Biochemist: Which surface of the target, a DUF4442 domain-containing protein, does this 82-residue minibinder cover?

Target: MKLPFNKILLIKPSDLPDTILMLEDSVRYQNHLGTVHASAQYALAEASSGEILERNFGDWNGAYFPVVRRVEVKYKNPAKGRLFSTGFIDADKAEKAKKELSEKGRTLVDVIVKIVDKGKNITLECSFTWFIAKAKK

Starting binder: GIDEDNLNSDEAMAYGMFLNVKELAKEYAKTRSPKLLEKVEQANHFAAAFLDFLLEEDPDDKAAKEIQKLQKRTDKAVKALQ

A model of the two together, with the target as the first chain:
Amino acid sequence: MKLPFNKILLIKPSDLPDTILMLEDSVRYQNHLGTVHASAQYALAEASSGEILERNFGDWNGAYFPVVRRVEVKYKNPAKGRLFSTGFIDADKAEKAKKELSEKGRTLVDVIVKIVDKGKNITLECSFTWFIAKAKK
Amino acid sequence: GIDEDNLNSDEAMAYGMFLNVKELAKEYAKTRSPKLLEKVEQANHFAAAFLDFLLEEDPDDKAAKEIQKLQKRTDKAVKALQ
């Protein structure tokens, strides 16, 4: 996703297999205890949720508009060092959402995101509920 | 009218979408900018889609119905300026 906000935060494509996006090990994301700020972890998760949407629904390029309706966030292990994202939309629910979007011009879909460290310890789990509608014309 | 203090989260979201449309429509009325018109139309279309969705989930949602009336009134007013 090419959002200016993601560029400001230096959210990058991941270089770790089977992950999506990443944050480098940088003091810019750290609190006074050396762990990664909850808000930085969340920003990585939301950006990754948007990437998962694009992968499942195709390049939006102005044809669809998504908005986050609800998010559930669970903070798990302490976040230190490089952080990576994983995630998915349940395959059956993705297929149902695509059909609904085609037929009704709007749909609701859940995207699951997990943030992990280099050791694969989960630091954050998110469930994003997105409302998606087709753009006019 | 809209009781802003008693909207649930979905209704507040729909109301926020409507307020954005209202502000854009006000600026379009002043400037008649074609680029502003595109923004008004997209924002209004999106608000309408969300309201339709809410009313499909709960047809008796009085706040969503009231917000939808405001959204449709604004759509009509913008079209009258074209």

Structural biologist: Mostly strands, where the target's hydrophobic F65, V67, L108, F131 and A133 lie among its positively charged R69, K104, R106, K134 and K136. Two binder helices cover them, the second supplying most contacts. All structures and binding changes here are computed predictions, not observations.

Biochemist: I'll name binder residues first, then their target partners. In helix 2, F46 rests on F65, V67, F131 and A133, and F53 on R69, L108 and F131. Briefly, F46M/F53Y and binding?

Structural biologist: Greatly impairs it, by prediction. No reliable binding arrangement emerges, so I can't apportion blame between the substitutions. The start remains the running best.

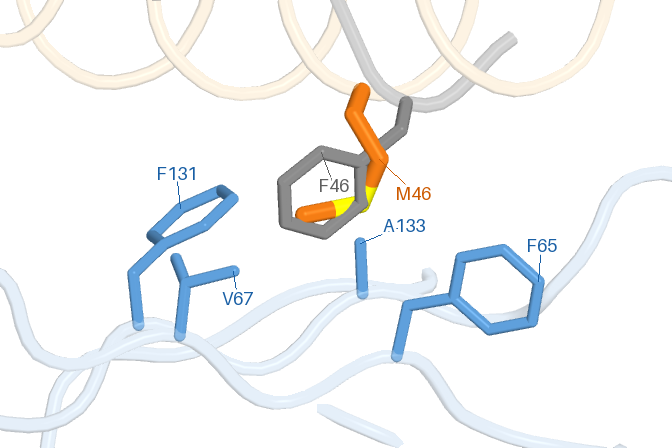
F46M beside target F65, V67, F131 and A133, with the old side chain gray, the new orange and target residues blue. Dashes in these pictures mark polar contacts in a single prediction; the description keeps to bonds found in a majority of the models.

Biochemist: E56, on helix 2, forms salt bridges with target K104 and R106. Is E56D a gain or a loss?

Structural biologist: Seemingly a wash in the prediction, so E56 stays. Aspartate keeps both bridges, and binder D52 gains one to R106. A shorter acid apparently serves about as well.

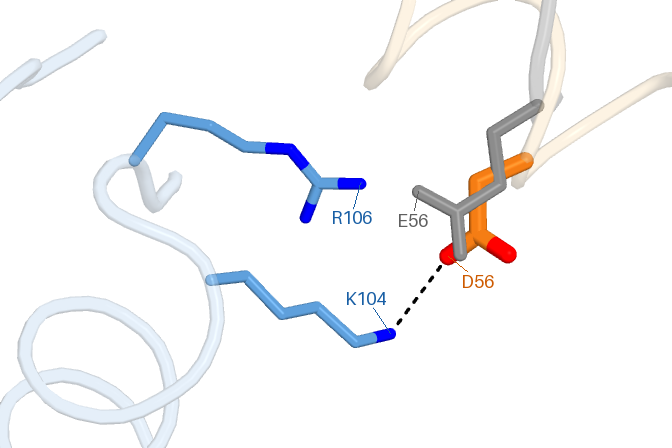
E56D with target K104 and R106.

Biochemist: Evaluate F53H/E57M, which changes the ring against target R69, L108 and F131, and the helix 2 acid bridging to R69.

Structural biologist: Predicted affinity decreases sharply, and the mutant can't be placed with confidence. Reduced hydrophobic packing, the lost charge pair or both could be responsible.

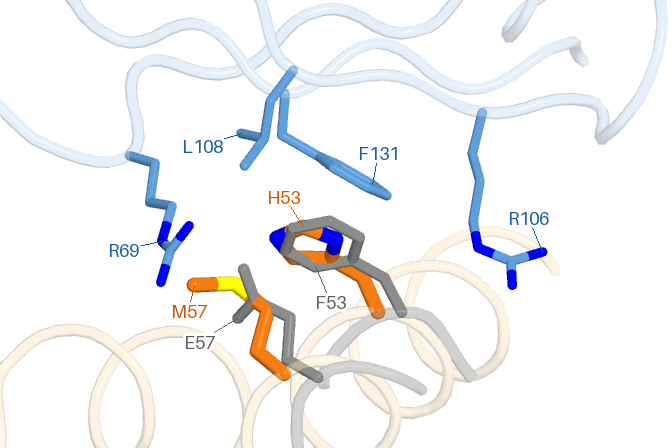
F53H/E57M with target R69, R106, L108 and F131.

Biochemist: A43, on helix 2, has no lasting target contact, while E56 pairs with K104 and R106. Hypothetically, would A43K/E56M bind worse or better?

Structural biologist: Better, as modelled, and it becomes the running best. K43 finds no steady partner, M56 only grazes target R106, and binder F53 loses contact with R69. These contacts don't explain the gain, and neither substitution can take sole credit.

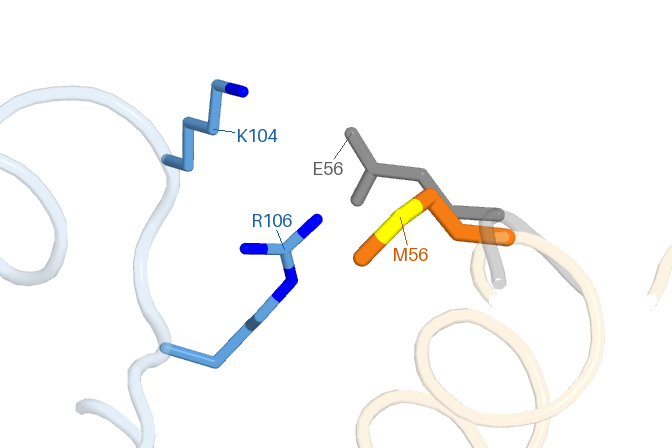
E56M with target K104 and R106.

Biochemist: M13, on helix 1, lies against target V67 and R69. What does M13R do to binding?

Structural biologist: Impairs it severely, in the prediction. Arginine hydrogen-bonds to the backbone of target V68 but gives up methionine's packing. A positive charge near R69 probably adds to the cost.

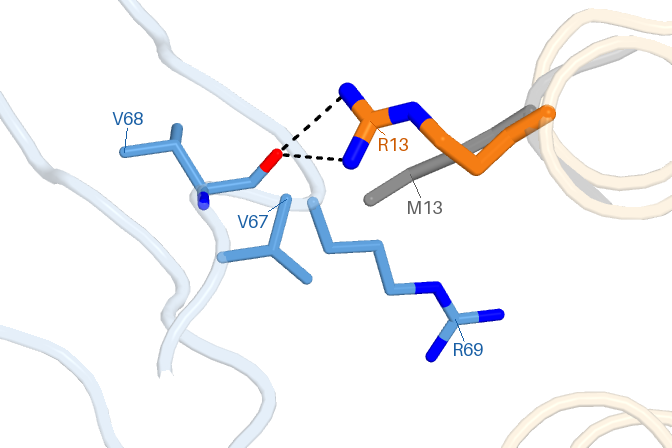
M13R with target V67, V68 and R69.

Biochemist: E41, on helix 2, just brushes target K136, as M56 does R106. Is E41P/M56F a gain or a loss?

Structural biologist: A large predicted loss, with no convincing docked arrangement. Proline may disrupt the helix, since it lacks a backbone amide hydrogen, but the phenylalanine could also contribute.

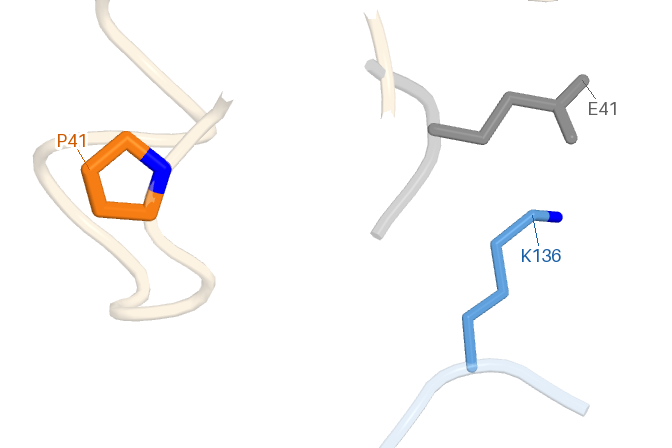
E41P near target K136, with the mutant laid onto the earlier design's pose.

Biochemist: In the running best, helix 2's F50 contacts target R69 and F131, and F53 contacts R106, L108 and F131. Evaluate F50V/F53T.

Structural biologist: Computed affinity falls steeply, and the binder's placement is uncertain. Both replacements are small and beta-branched, so they may leave F131 poorly covered while also weakening the helix.

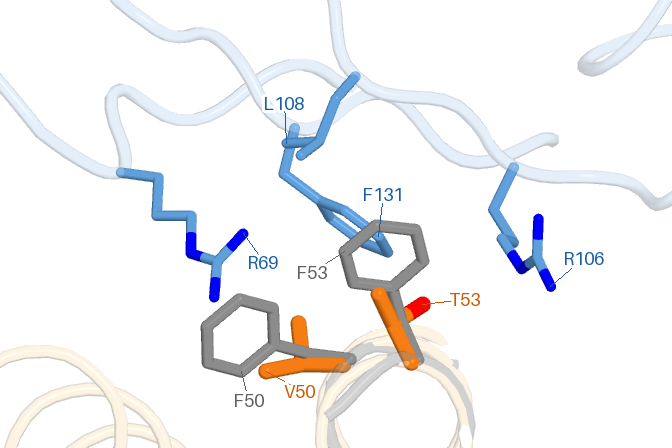
F50V/F53T overlaid on the earlier design's pose, with target R69, R106, L108 and F131.

Biochemist: Would F46M alone, replacing the ring against target F65, V67, F131 and A133, make binding worse or better?

Structural biologist: Far worse, by prediction. Of those partners methionine keeps only F65, and binder Q42 stops packing against target K136. The broad ring seems to span this hydrophobic patch in a way a flexible chain cannot.

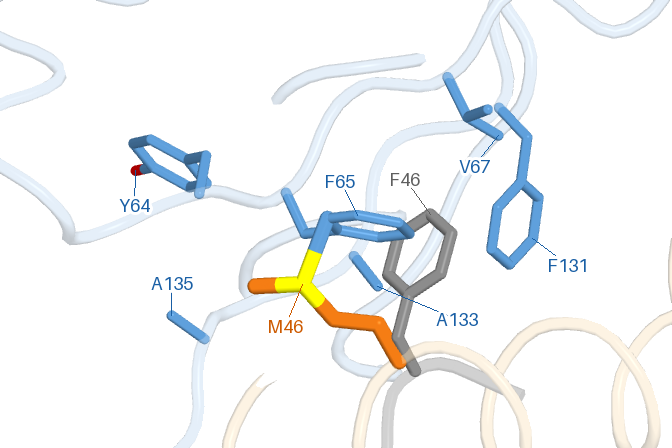
F46M with target Y64, F65, V67, F131, A133 and A135.

Biochemist: E41 skims target K136, and F53 sits against R106, L108 and F131. Briefly, E41Y/F53W and binding?

Structural biologist: Expected to impair it badly, with no dependable complex to inspect. Tryptophan might be too bulky here, although its effect isn't separated from the tyrosine's.

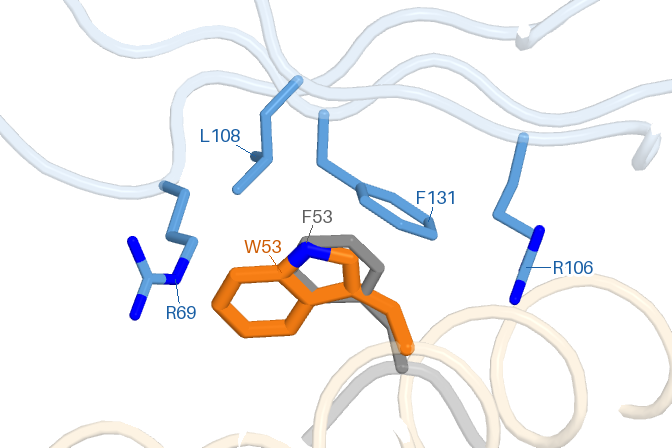
F53W with target R69, R106, L108 and F131.

Biochemist: E57 makes a salt bridge with target R69. Is E57M by itself a gain or a loss?

Structural biologist: Seemingly a heavy loss: the prediction no longer settles on a binding mode. Methionine has similar length but no charge, which suggests that the pairing with R69 is an important anchor.

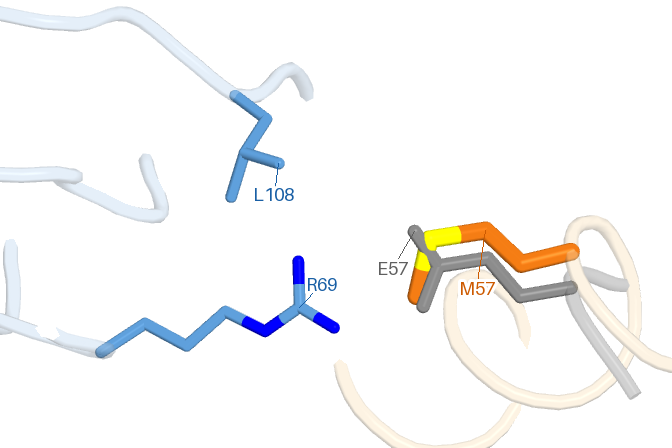
E57M with target R69 and L108.

Biochemist: D10, on helix 1, now bridges to target R69 and R70, while M56 lightly contacts R106. Evaluate D10Y/M56F.

Structural biologist: Modelled affinity decreases greatly, without a trustworthy placement. Removing an acid from beside two arginines is a plausible cause, though M56F again accompanies the change.

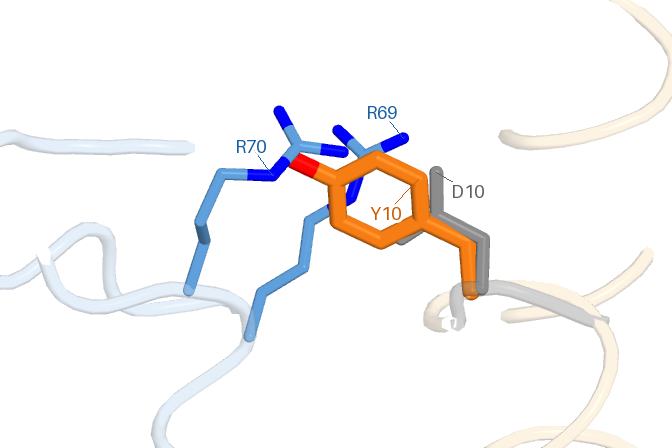
D10Y superimposed on the earlier design's pose, with target R69 and R70.

Biochemist: Suppose that same bridging aspartate changes along with E41, at the fringe of target K136. Is D10Y/E41Q worse or better?

Structural biologist: Much worse, as computed, and again the complex is unresolved. Both mutants containing D10Y fare badly, which points toward the aspartate without isolating it.

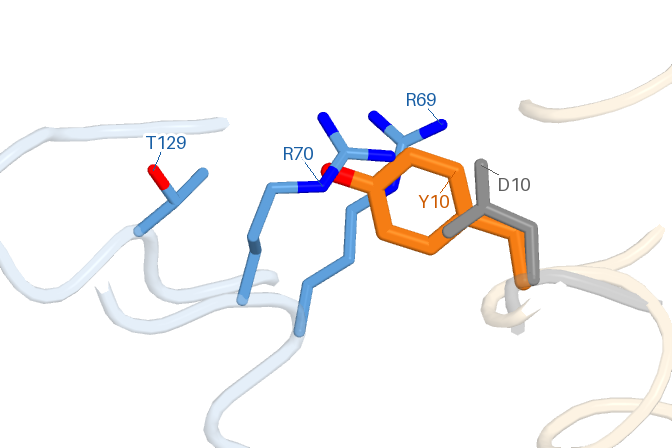
D10Y laid onto the earlier design's pose, with target R69, R70 and T129.

Biochemist: M13 covers target V67 and R69, and F53 meets R106, L108 and F131. What does M13Y/F53D do to binding?

Structural biologist: Strongly impairs it, by prediction, leaving no credible pose. Tyrosine may crowd methionine's site, or aspartate may put a charge too close to the hydrophobic L108 and F131.

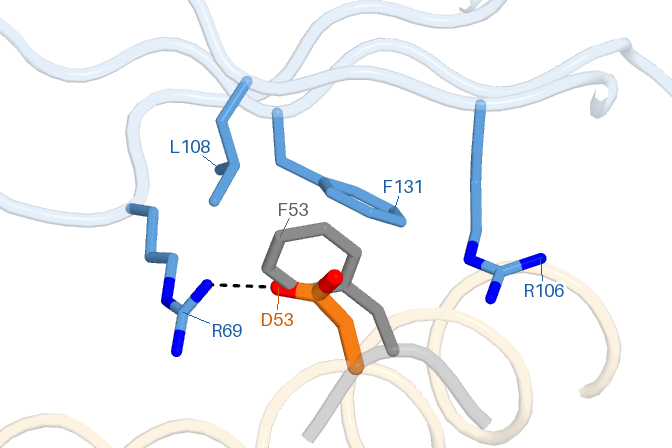
F53D with target R69, R106, L108 and F131.

Biochemist: F53Q/Q82N replaces that same ring on target R106, L108 and F131, plus the binder's terminal loop residue, which has no steady partner. Gain or loss?

Structural biologist: A predicted gain, and the new running best. Q53 still packs against L108 and F131 and hydrogen-bonds to R106, while N82 makes no lasting contact. Glutamine plausibly suits this border between hydrophobic and charged surface, though the two substitutions aren't tested apart.

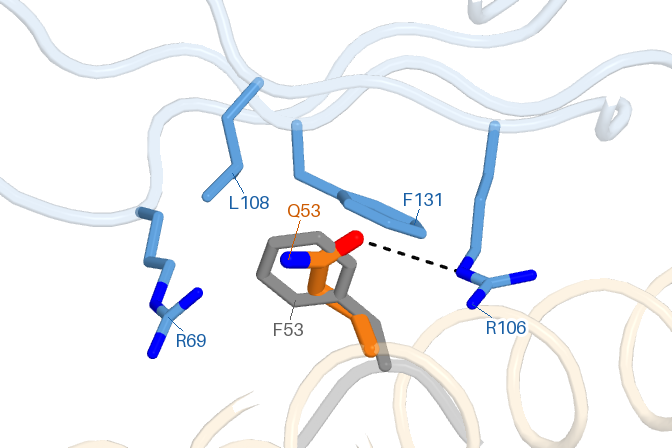
F53Q with target R69, R106, L108 and F131.

Biochemist: Evaluate M13R on this new background, where methionine still lies against target V67 and R69.

Structural biologist: Predicted affinity decreases. Arginine again trades that packing for a hydrogen bond to the backbone of target V68, apparently a poor exchange in either background. M13 stays.

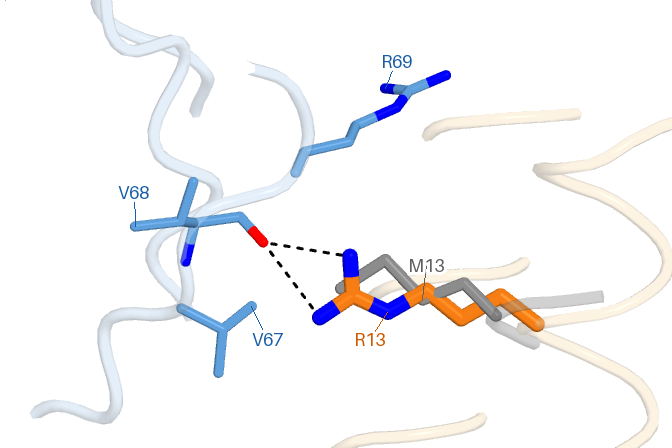
M13R beside target V67, V68 and R69.

Biochemist: M56 hardly reaches target R106. Would M56E, restoring the starting residue, make binding worse or better?

Structural biologist: Better, as modelled, and this becomes the running best. Glutamate recovers the salt bridges to target K104 and R106, which likely explains the gain. That hints that the earlier A43K/E56M gain didn't come from methionine, although the background has since changed.

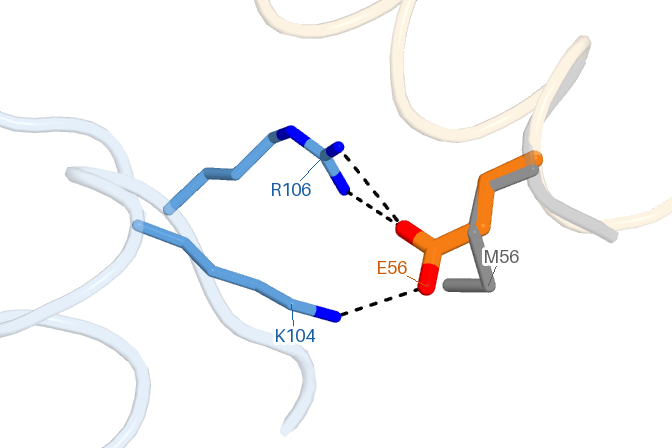
M56E with target K104 and R106.

Biochemist: A49, on helix 2, nestles against target F131, and E57 pairs with R69. Briefly, A49D/E57L and binding?

Structural biologist: Impairs it greatly, in the prediction, with no reliable docking. Losing the acid at 57 could suffice, judging by E57M, and a charge against F131 may add a penalty.

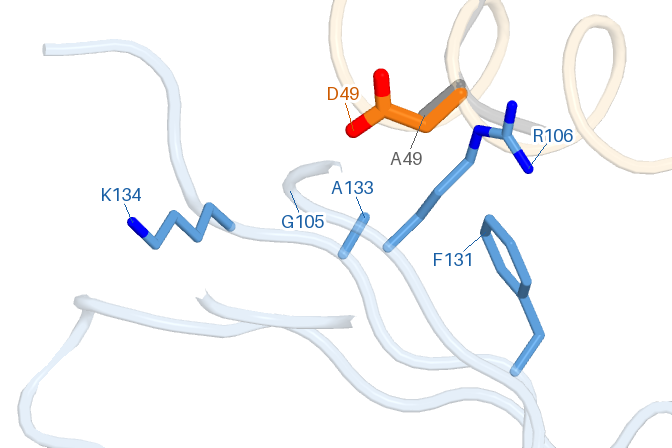
A49D overlaid on the earlier design's pose, with target G105, R106, F131, A133 and K134.

Biochemist: F50 presses on target R69 and F131, while its helix neighbour L54 only grazes R69. Is F50M/L54M a gain or a loss?

Structural biologist: Seemingly a large loss, as computed. Both methionines keep their predecessors' partners, but binder M13 loses its packing against target V67. Perhaps the ring helps seat the neighbouring helix, though the contacts explain the size of the drop only partly.

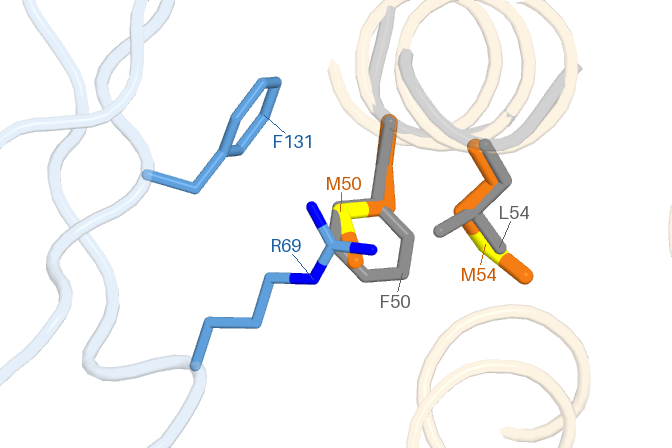
F50M/L54M with target R69 and F131.

Biochemist: D10 now bridges to target R69, and F50 contacts R69 and F131. Evaluate D10E/F50L.

Structural biologist: Expected affinity decreases sharply. E10 touches R69 without the salt bridge, L50 keeps only F131, and binder M13 again loses V67. Either substitution could be responsible, but preserving charge and hydrophobicity appears insufficient without the matching shape.

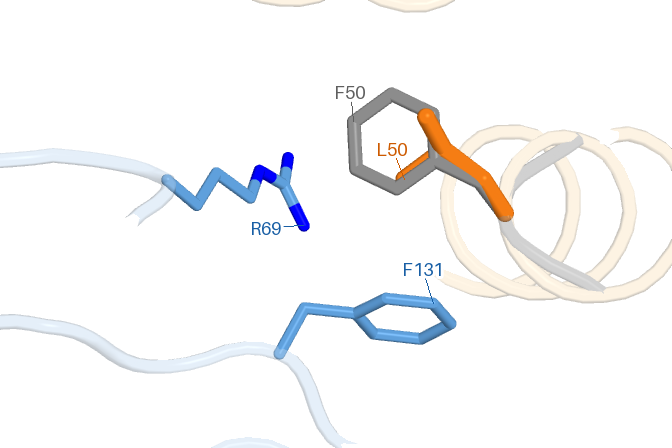
F50L with target R69 and F131.

Biochemist: Which design is best overall?

Structural biologist: The one carrying A43K/F53Q/Q82N, with E56 restored. It is predicted to bind far better than the start, and its modelled interface is confident.

Final binder: GIDEDNLNSDEAMAYGMFLNVKELAKEYAKTRSPKLLEKVEQKNHFAAAFLDQLLEEDPDDKAAKEIQKLQKRTDKAVKALN

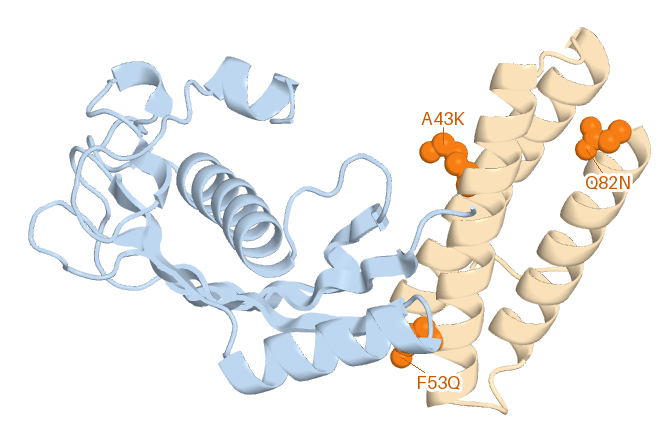
The whole final complex, with the target pale blue, the binder pale orange and side chains that differ from the start as orange spheres.

Biochemist: So what does this target want from a binder?

Structural biologist: The predictions favor a hydrophobic centre with acids around it. Binder F46 spans target F65, V67, F131 and A133, supported by A49 and F50 on F131 and by M13 on V67 and R69. Binder D10 and E57 pair with target R69, while an acid at 56, either glutamate or aspartate, pairs with K104 and R106.

At binder position 53, they favor glutamine, seen only alongside Q82N, which combines packing with a hydrogen bond to target R106. Binder Q42 and H45 hydrogen-bond to the target backbone at K136 and K134, respectively, though neither is varied.

They most clearly disfavor methionine at binder positions 46 or 57 and arginine at 13. With less certainty, because the evidence comes from paired substitutions, they also argue against replacing D10 or F50, putting charge against target F131, and introducing proline into helix 2.